Minibinder design review: Activator of Hsp90 ATPase homologue 1/2-like C-terminal domain-containing protein

The binder covers a surface formed mostly by loops and two helical stretches on its target, the Activator of Hsp90 ATPase homologue 1/2-like C-terminal domain-containing protein. The loops offer aromatic and small side chains, while the helices mix glycines with bulkier methionine and tyrosine. All structures and binding changes here come from a prediction model's assessment of each interface, not from measurement.

Target sequence: MEKVFEIYIKTTPDRLWQAITDAEMRSKYNFGVRINSDFSPGSRYEQSHPATDQRLGEGQNLEVDPPRRLVQSMTALWSEDVKSEGTSRVTWEIEPVGDSCRLTVTHDNLREGANAELYGGWPMILSGLKTLLETGELLTTPGSLMYSSQAAPGGGSPSER

Starting binder, 65 residues: QKEWDKPESKFHQKLLEKAFLKLNPDAKFDEENLGFRVDGEYVIIKSGDNEVKLPIEDAIRIHFQ

The predicted pose of the binder on its target:
């Protein structure tokens, strides 16, 4: 089974590549989750969150062609239900289009009827990525307030109102 | 009246569900009436006629267990 998400972002390929591969930038739009790797071809990566000592995900950087293409295997570890889904594949493709980029995320090698938790976050993740790169601010929604320990710049915390 | 927000993704929906059921294990889970509100560092989660309130950090910790 395959899921494809495609968006346009007003940014450069190099800035978009950095946002995908930098642990701190990733955490700003990916539910607080950091990705840790040197991103050399064939290297491994791990995903972590400060709320737990448990690894949340892991995989291998199968193809690394900055700033255009990253192919990763992905094994989700954040619960027993997702561990049973095994290994899938995530492909990030960056195409310059005018003064912007088209970003395509393909999540494939999913089991037929796979747990939607594995891929159902992509719309929010990609919306947050676009907002961060185009405005310098975090996407602020009621749900995003639950993932930011620093409260989003620009007033993501309701406690001050 | 306060309005309830809906889950913003399938990932978020599962986080809310796990936290709700952890704190209210005997309640029937009603996905169609699942809602939440952020109140400072707390989240309030409802499903049907039942509500739970817990620190956001705890909801995240429950999800990642």
């Amino acid at each position: 089974m395959e899921k494809v998400f495609e968006i346009y972002i007003k940014t450069t390929p190099d800035r978009l590549w950095q946002a995908i591969t930098d642990a701190e930038m990733r955490s700003k739009y990916n539910f607080g989750v950091r990705i840790n790797s040197d991103f050399s071809p064939g290297s491994r990566y791990e995903q972590s969150h400060p709320a737990t000592d448990q690894r949340l995900g892991e995989g291998q950087n199968l193809e690394v062609d900055p700033p255009r293409r990253l192919v990763q295997s992905m094994t989700a570890l954040w619960s027993e239900d997702v561990k049973s889904e095994g290994t899938s594949r995530v492909t990030w493709e960056i195409e310059p289009v005018g003064d912007s980029c088209r970003l395509t995320v393909t999540h494939d090698n999913l089991r037929e009827g796979a747990n939607a938790e594995l891929y159902g976050g992509w719309p929010m993740i990609l919306s947050g990525l676009k907002t961060l790169l185009e405005t310098g601010e975090l996407l602020t929604t009621p749900g995003s307030l639950m993932y930011s320990s620093q409260a989003a710049p620009g007033g993501g915390s309701p406690s001050e109102r | 009246q306060k309005e309830w927000d809906k889950p913003e993704s399938k990932f978020h929906q599962k986080l809310l569900e796990k936290a709700f059921l952890k704190l209210n294990p005997d309640a029937k889970f009603d996905e169609e009436n699942l809602g939440f509100r952020v109140d400072g560092e707390y989240v309030i989660i409802k499903s049907g006629d039942n509500e739970v309130k817990l620190p956001i950090e705890d909801a995240i910790r429950i999800h990642f267990q």

In the starting complex, binder His12, Leu16, Phe36, Val43 and Ile56 gather around target Met146. Nearby, binder Glu8 hydrogen bonds to target Thr141 and the backbone of Gly143. Binder Phe11 lies against target Phe31 and Trp78, and binder Phe64 sits among target His49, Thr52, Leu56 and Trp78. This design is the first lead, and each mutant is built on and compared with the current lead.

1. What happens to predicted binding with glutamate 8 to lysine is that it drops sharply. In the loop before the binder's first helix, Glu8 hydrogen bonds to target Thr141 and Gly143 and touches Met124. With lysine, the complex cannot be modelled reliably. Gly143 lies near the start of a target helix, where backbone amides generally welcome a carboxylate, so a positive group that cannot accept hydrogen bonds is probably a poor match.

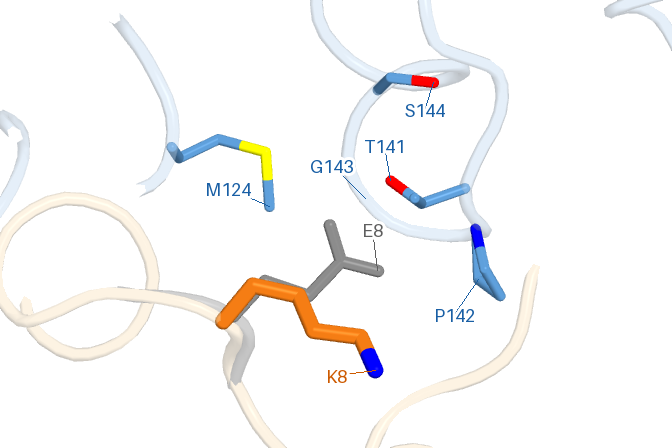
Glutamate 8 to lysine, laid onto the earlier pose, with the old side chain gray, the new one orange, and target residues including Thr141 and Gly143 blue. Here and below, any dashes link polar atoms that lie close in one sampled model; only those that persist from model to model count as bonds in the text.

2. Applied to this binder, isoleucine 56 to valine is predicted to be beneficial for binding the target. Ile56, in the binder's second helix, rests against target Met146, whereas the shorter valine only grazes Leu145 and Met146. Binder Lys10 also loses contact with target Ala116. These lighter contacts do not explain the gain. The Val56 mutant becomes the current lead.

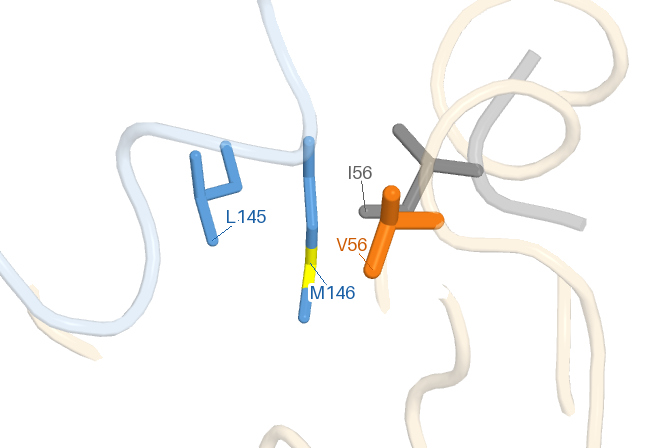
Isoleucine 56 to valine, beside target Leu145 and Met146.

3. Binding after leucine 15 to lysine and leucine 16 to glutamate is predicted to be much weaker. Both leucines extend from the binder's first helix onto target Met146, and Leu15 also reaches target Tyr147. The mutant has no dependable placement on the target. Burying charges against this hydrophobic patch is a likely cost, though the effects of the two mutations cannot be separated.

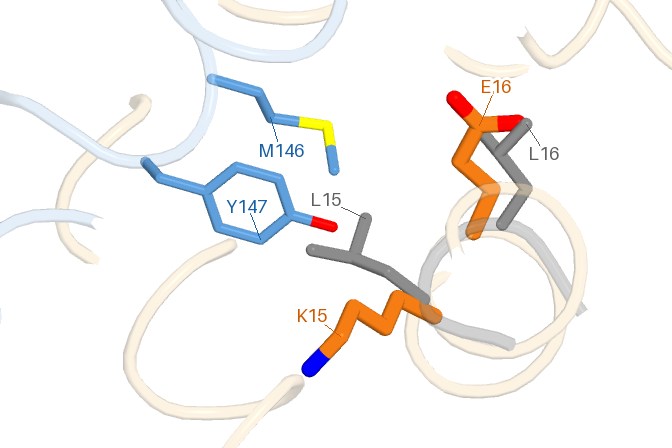
Leucine 15 to lysine and leucine 16 to glutamate, with target Met146 and Tyr147.

4. As long as glutamate 8 to histidine is included, the binder is expected to underperform the current lead. Histidine keeps the hydrogen bonds to target Thr141 and the Gly143 backbone and adds packing against Met124 and Gly143. Among other shifts, target Met146 loses binder Leu16 and gains binder Val38. The contacts give no clear reason for the decline, which may mean that glutamate's negative charge itself matters.

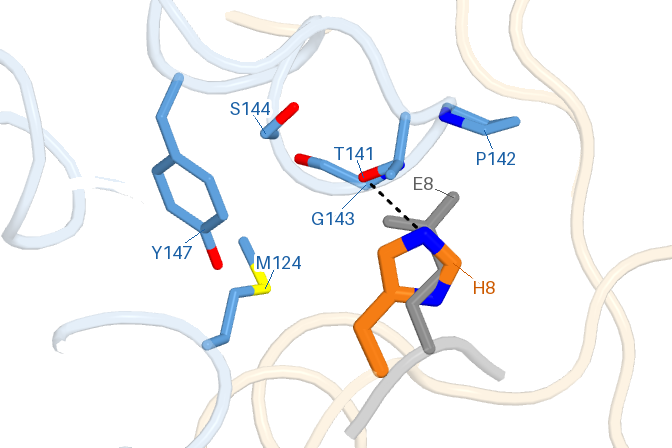
Glutamate 8 to histidine, near target Met124, Thr141 and Gly143.

5. The mutant combining glutamate 8 to tryptophan with histidine 12 to valine is computed to be strongly affinity-lowering. In the current lead, Glu8 bonds to target Thr141 and Gly143, while His12, on the binder's first helix, leans on target Met146 and Tyr147. No trustworthy arrangement emerges for the mutant. A bulky ring in place of the carboxylate, valine's shorter reach, or both could be responsible.

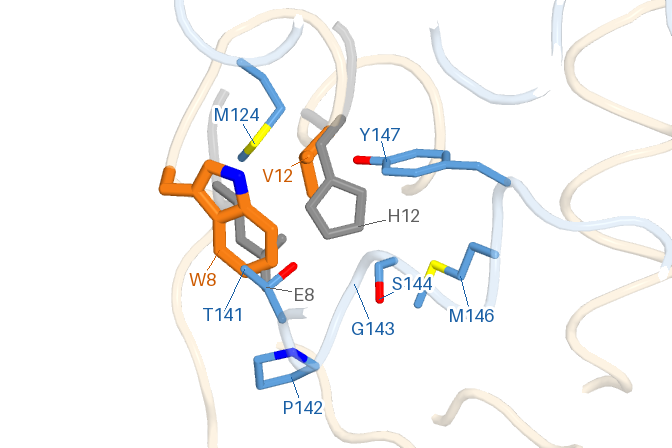
Glutamate 8 to tryptophan and histidine 12 to valine, overlaid on the earlier pose with target Thr141, Gly143, Met146 and Tyr147.

6. With phenylalanine 11 to asparagine and histidine 12 to leucine, predicted binding goes down steeply. Binder Phe11 contacts target Phe31 and Gly121, and its neighbour His12 contacts target Met146 and Tyr147. Where the mutant sits is uncertain. Asparagine probably cannot cover the surface that the phenyl ring does, but the leucine may contribute to the loss as well.

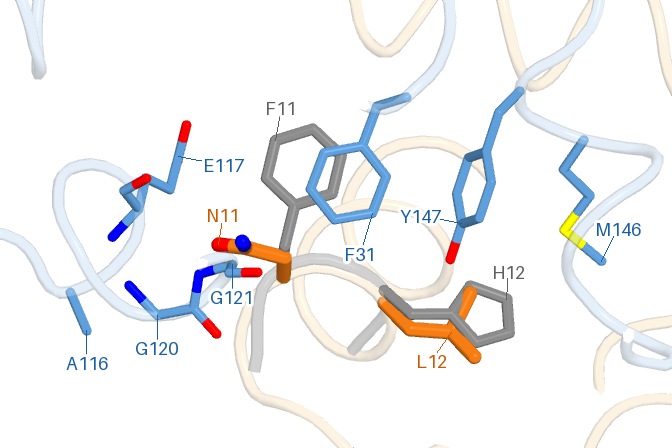
Phenylalanine 11 to asparagine and histidine 12 to leucine, placed on the earlier pose near target Phe31, Gly121, Met146 and Tyr147.

7. Applied together, glutamate 8 to glutamine and histidine 63 to phenylalanine are predicted to be highly detrimental to binding. Glutamine keeps the shape of the side chain that bonds to target Thr141 and Gly143 but removes its charge. His63, in the binder's second helix, only brushes target Trp78 and Glu117 beforehand. The new contacts cannot be read with confidence, so the lost charge is plausible as a cause but not isolated.

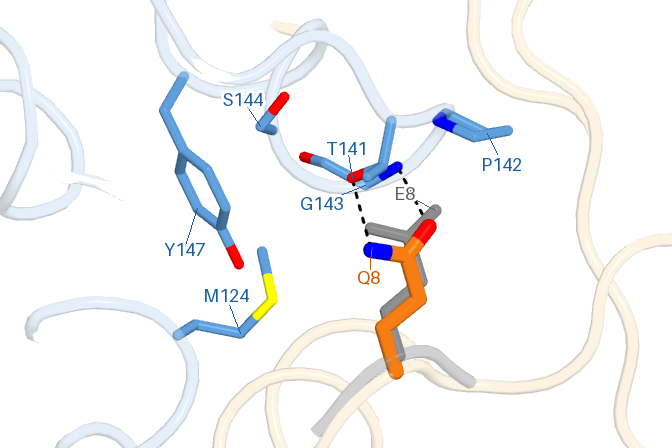
Glutamate 8 to glutamine, with target Thr141, Pro142 and Gly143.

8. Modelled binding after histidine 12 to tryptophan is far weaker. Binder His12 fits against target Met146 and Tyr147, and with tryptophan the binder finds no convincing position. This single mutation shows that position 12 is sensitive in its own right. The larger ring may not fit among the binder side chains already surrounding the methionine.

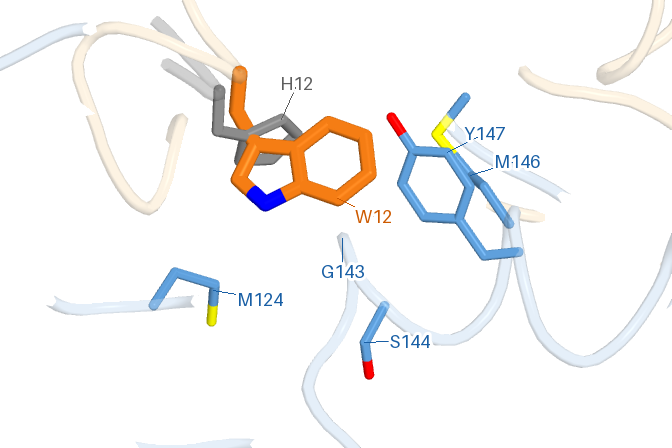
Histidine 12 to tryptophan, near target Gly143, Met146 and Tyr147.

9. With aspartate 5 to threonine and glutamate 8 to phenylalanine included, the binder is expected to fall far short of the current lead. Binder Asp5 touches target Pro142, between the Thr141 and Gly143 that binder Glu8 engages. The mutant's docking is unresolved. Both mutations remove negative charge from the same loop, and phenylalanine cannot make glutamate's hydrogen bonds, so either could contribute.

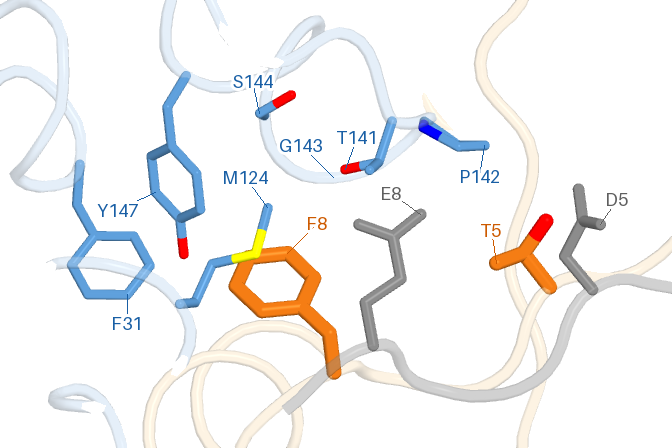
Aspartate 5 to threonine and glutamate 8 to phenylalanine, around target Thr141, Pro142 and Gly143.

10. The mutant carrying glutamate 8 to asparagine and lysine 14 to glutamate is predicted to lower affinity greatly. Lys14, on the binder's first helix, lies against target Glu117, so an acid there could be repelled. Asparagine is neutral and may be too short to reach target Thr141 and Gly143. Both ideas are inferred from the old contacts, since the new complex is too uncertain to interpret.

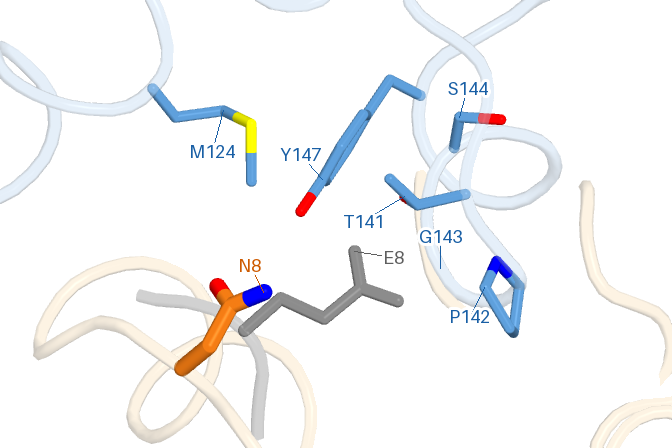
Glutamate 8 to asparagine, superimposed on the earlier pose beside target Thr141 and Gly143.

11. What happens with histidine 12 to proline and phenylalanine 64 to asparagine is that computed binding falls a long way. Phe64, in the binder's closing loop, nestles among target His49, Thr52, Leu56 and Trp78, with a backbone hydrogen bond to Gln54. The mutant yields no credible bound structure. Asparagine would give up much of that packing, while proline could distort the binder helix facing target Met146 and Tyr147.

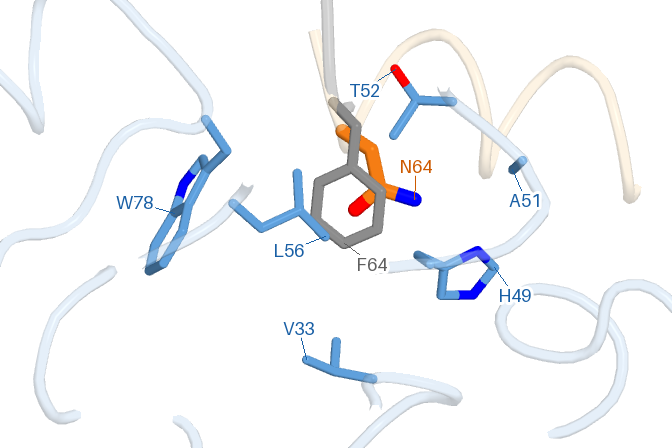
Phenylalanine 64 to asparagine, laid onto the earlier pose among target His49, Thr52, Leu56 and Trp78.

12. Applied alone, phenylalanine 11 to glutamine is predicted to be very detrimental to binding the target. The original ring meets target Phe31 and Gly121, and without it the binder cannot be placed securely. Glycine leaves a helix surface open to close approach, and a broad aromatic ring probably covers that surface and the nearby phenylalanine better than a flexible amide does.

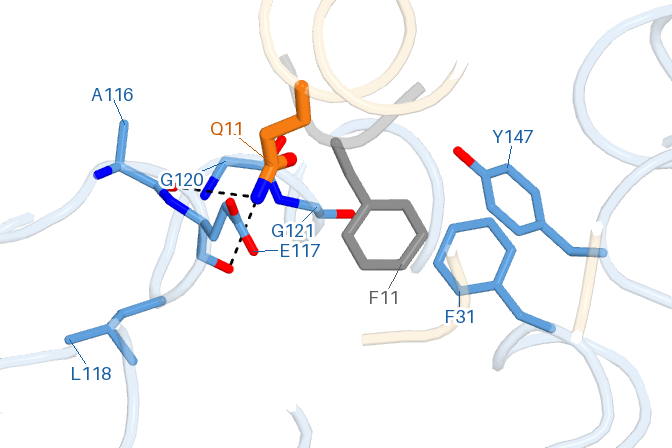
Phenylalanine 11 to glutamine, with target Phe31, Glu117, Gly120 and Gly121.

13. Binding after valine 56 to lysine and alanine 59 to tyrosine is predicted to be much stronger. Where valine made only glancing contact, binder Lys56 lies along target Met146 and hydrogen bonds to the backbone of Leu145 and Ser148. Binder Ala59 had no consistent contact, but Tyr59 covers target Met146 and Tyr147. Binder His63 gains packing against target Phe31 and a hydrogen bond to Tyr147, and binder Glu57 reaches target Ala51. In exchange, binder His12, Lys14 and Phe64 lose target Tyr147, Glu117 and His49, respectively. The longer side chains appear to engage the second helix more fully, though neither can be credited alone. Both are carried forward in the current lead.

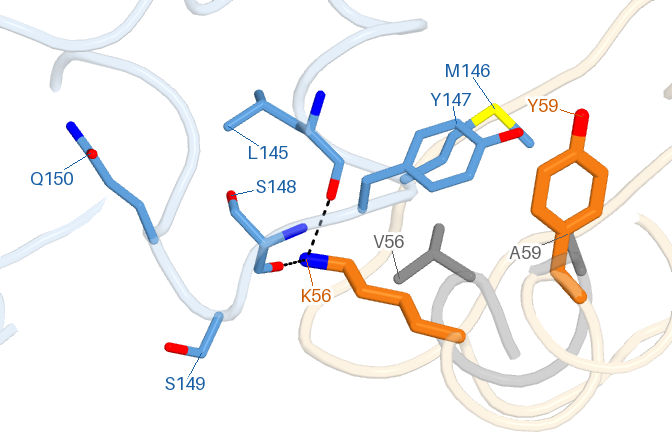
Valine 56 to lysine and alanine 59 to tyrosine, beside target Leu145, Met146, Tyr147 and Ser148.

14. As long as phenylalanine 64 to glutamine is present, the binder is expected to trail the current lead by a wide margin. Binder Phe64 now contacts target Val33, Leu56 and Trp78 and retains its backbone hydrogen bond to Gln54. Glutamine keeps only the Trp78 contact, and binder His63 loses target Phe31. New contacts elsewhere, such as binder Arg61 with target Thr52, do not compensate, suggesting that this patch needs a large nonpolar group.

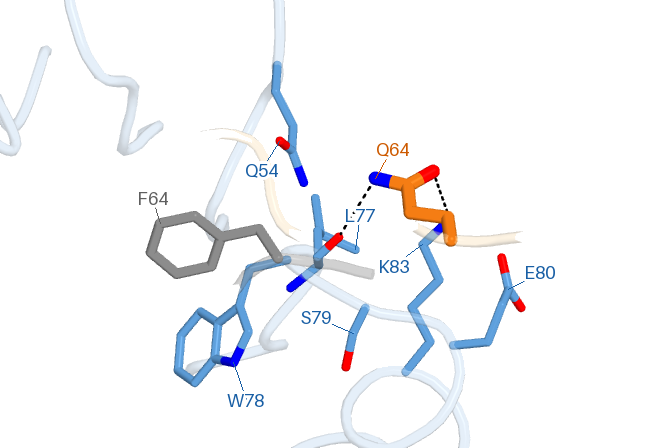
Phenylalanine 64 to glutamine, with the old binder laid onto the new pose near target Gln54, Trp78 and Ser79.

15. The mutant with phenylalanine 11 to leucine and arginine 61 to leucine is modelled as affinity-lowering. Binder Leu11 still touches target Glu117 and Gly120 but misses Phe31 and Gly121, which the ring reached. On the binder's second helix, Leu61 contacts target Ala51 and Thr52 but lacks arginine's hydrogen bond to the Ala51 backbone. Either loss could account for the result.

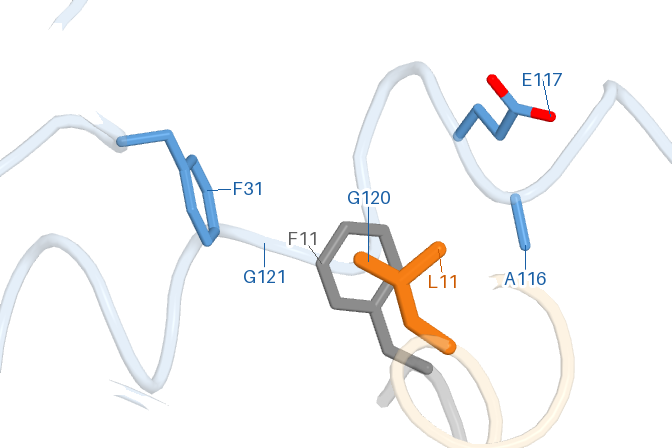
Phenylalanine 11 to leucine, near target Phe31, Glu117, Gly120 and Gly121.

16. With tyrosine 59 to leucine and histidine 63 to phenylalanine, predicted binding goes down substantially. Binder Leu59 keeps target Met146 but loses Tyr147. Binder Phe63 sits against both of those residues, yet gives up histidine's hydrogen bond to target Tyr147 and its contact with Phe31. Binder Lys56 also stops packing against target Met146. Hydrophobic contact alone seems a poor substitute for this pair of polar rings, though their shares are unknown.

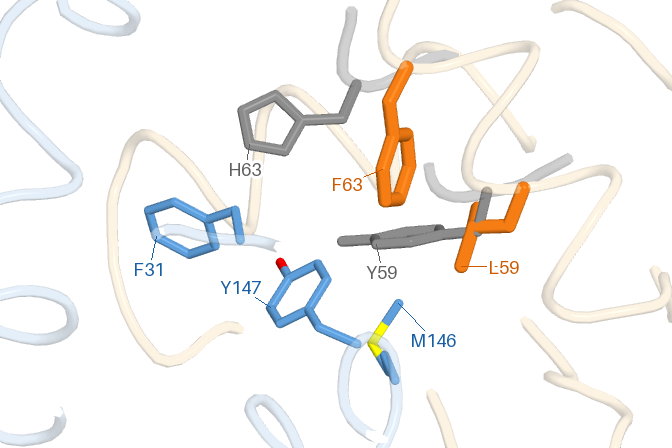
Tyrosine 59 to leucine and histidine 63 to phenylalanine, with target Phe31, Met146 and Tyr147.

17. Applied to this binder, lysine 56 to threonine and phenylalanine 64 to tyrosine are predicted to be severely detrimental to binding. Binder Thr56 touches target Met146 but lacks lysine's hydrogen bonds to Leu145 and Ser148. Binder Tyr64 keeps target Leu56 and Trp78, trades Val33 for His49 and Thr52, and loses the backbone bond to Gln54. Binder His63 loses its Phe31 contact and Tyr147 hydrogen bond on the target, while binder Tyr59 and Lys18 gain bonds to target Tyr147 and Ser79, respectively. The shorter threonine, the added hydroxyl or both may drive this rearrangement.

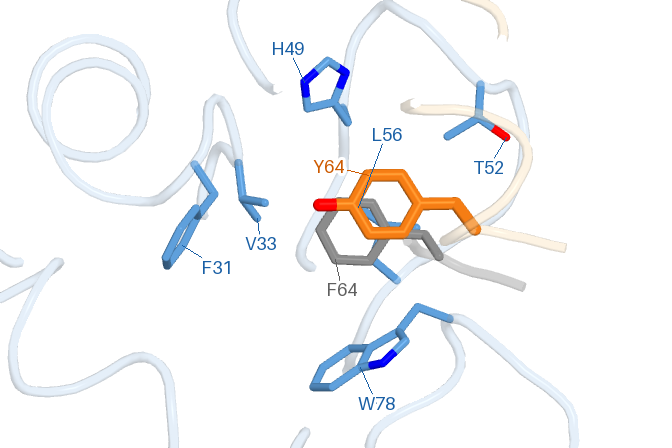
Phenylalanine 64 to tyrosine, among target Val33, His49, Thr52, Leu56 and Trp78.

The best design overall is mutant 13, which differs from the start by isoleucine 56 to lysine, by way of valine, and alanine 59 to tyrosine. Its interface is modelled with confidence, and its predicted binding is far better than that of the starting binder.

Final sequence: QKEWDKPESKFHQKLLEKAFLKLNPDAKFDEENLGFRVDGEYVIIKSGDNEVKLPKEDYIRIHFQ

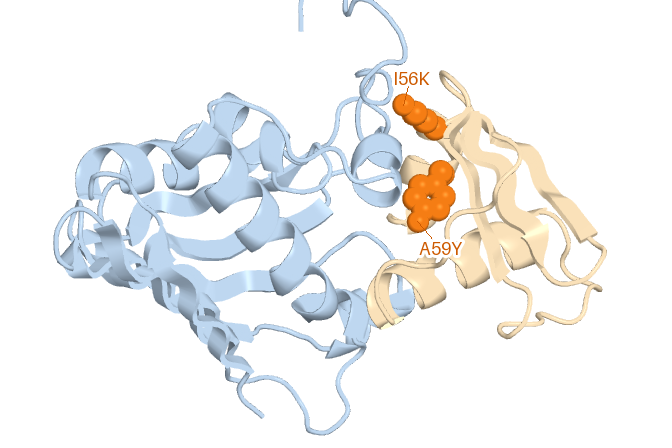
The whole final complex, with the target pale blue, the binder pale orange and the side chains that differ from the start as orange spheres.

The predictions favor a binder that encloses target Met146 and Tyr147 in mostly nonpolar and aromatic side chains. Binder His12, Leu16, Phe36 and Val43 surround the methionine, Ile60 meets the tyrosine, and Tyr59 spans both. Along the second helix, the favored combination is a long hydrogen bond donor at binder position 56 that reaches the target backbone, an aromatic ring at 59, and a histidine at 63 that bonds to target Tyr147. Support for that combination comes from paired mutations, so individual contributions remain open.

Around this centre, the predictions favor glutamate at binder position 8 for target Thr141 and Gly143, phenylalanine at 11 for target Phe31 and the helix glycines, and phenylalanine at 64 for target Val33, Leu56 and Trp78. Single mutations argue against lysine or histidine at 8, tryptophan at 12, and glutamine at 11 or 64. Paired mutations add cautions against charges at 15 and 16, an acid facing target Glu117, and purely hydrophobic replacements for the hydrogen bonding side chains at binder positions 61 and 63.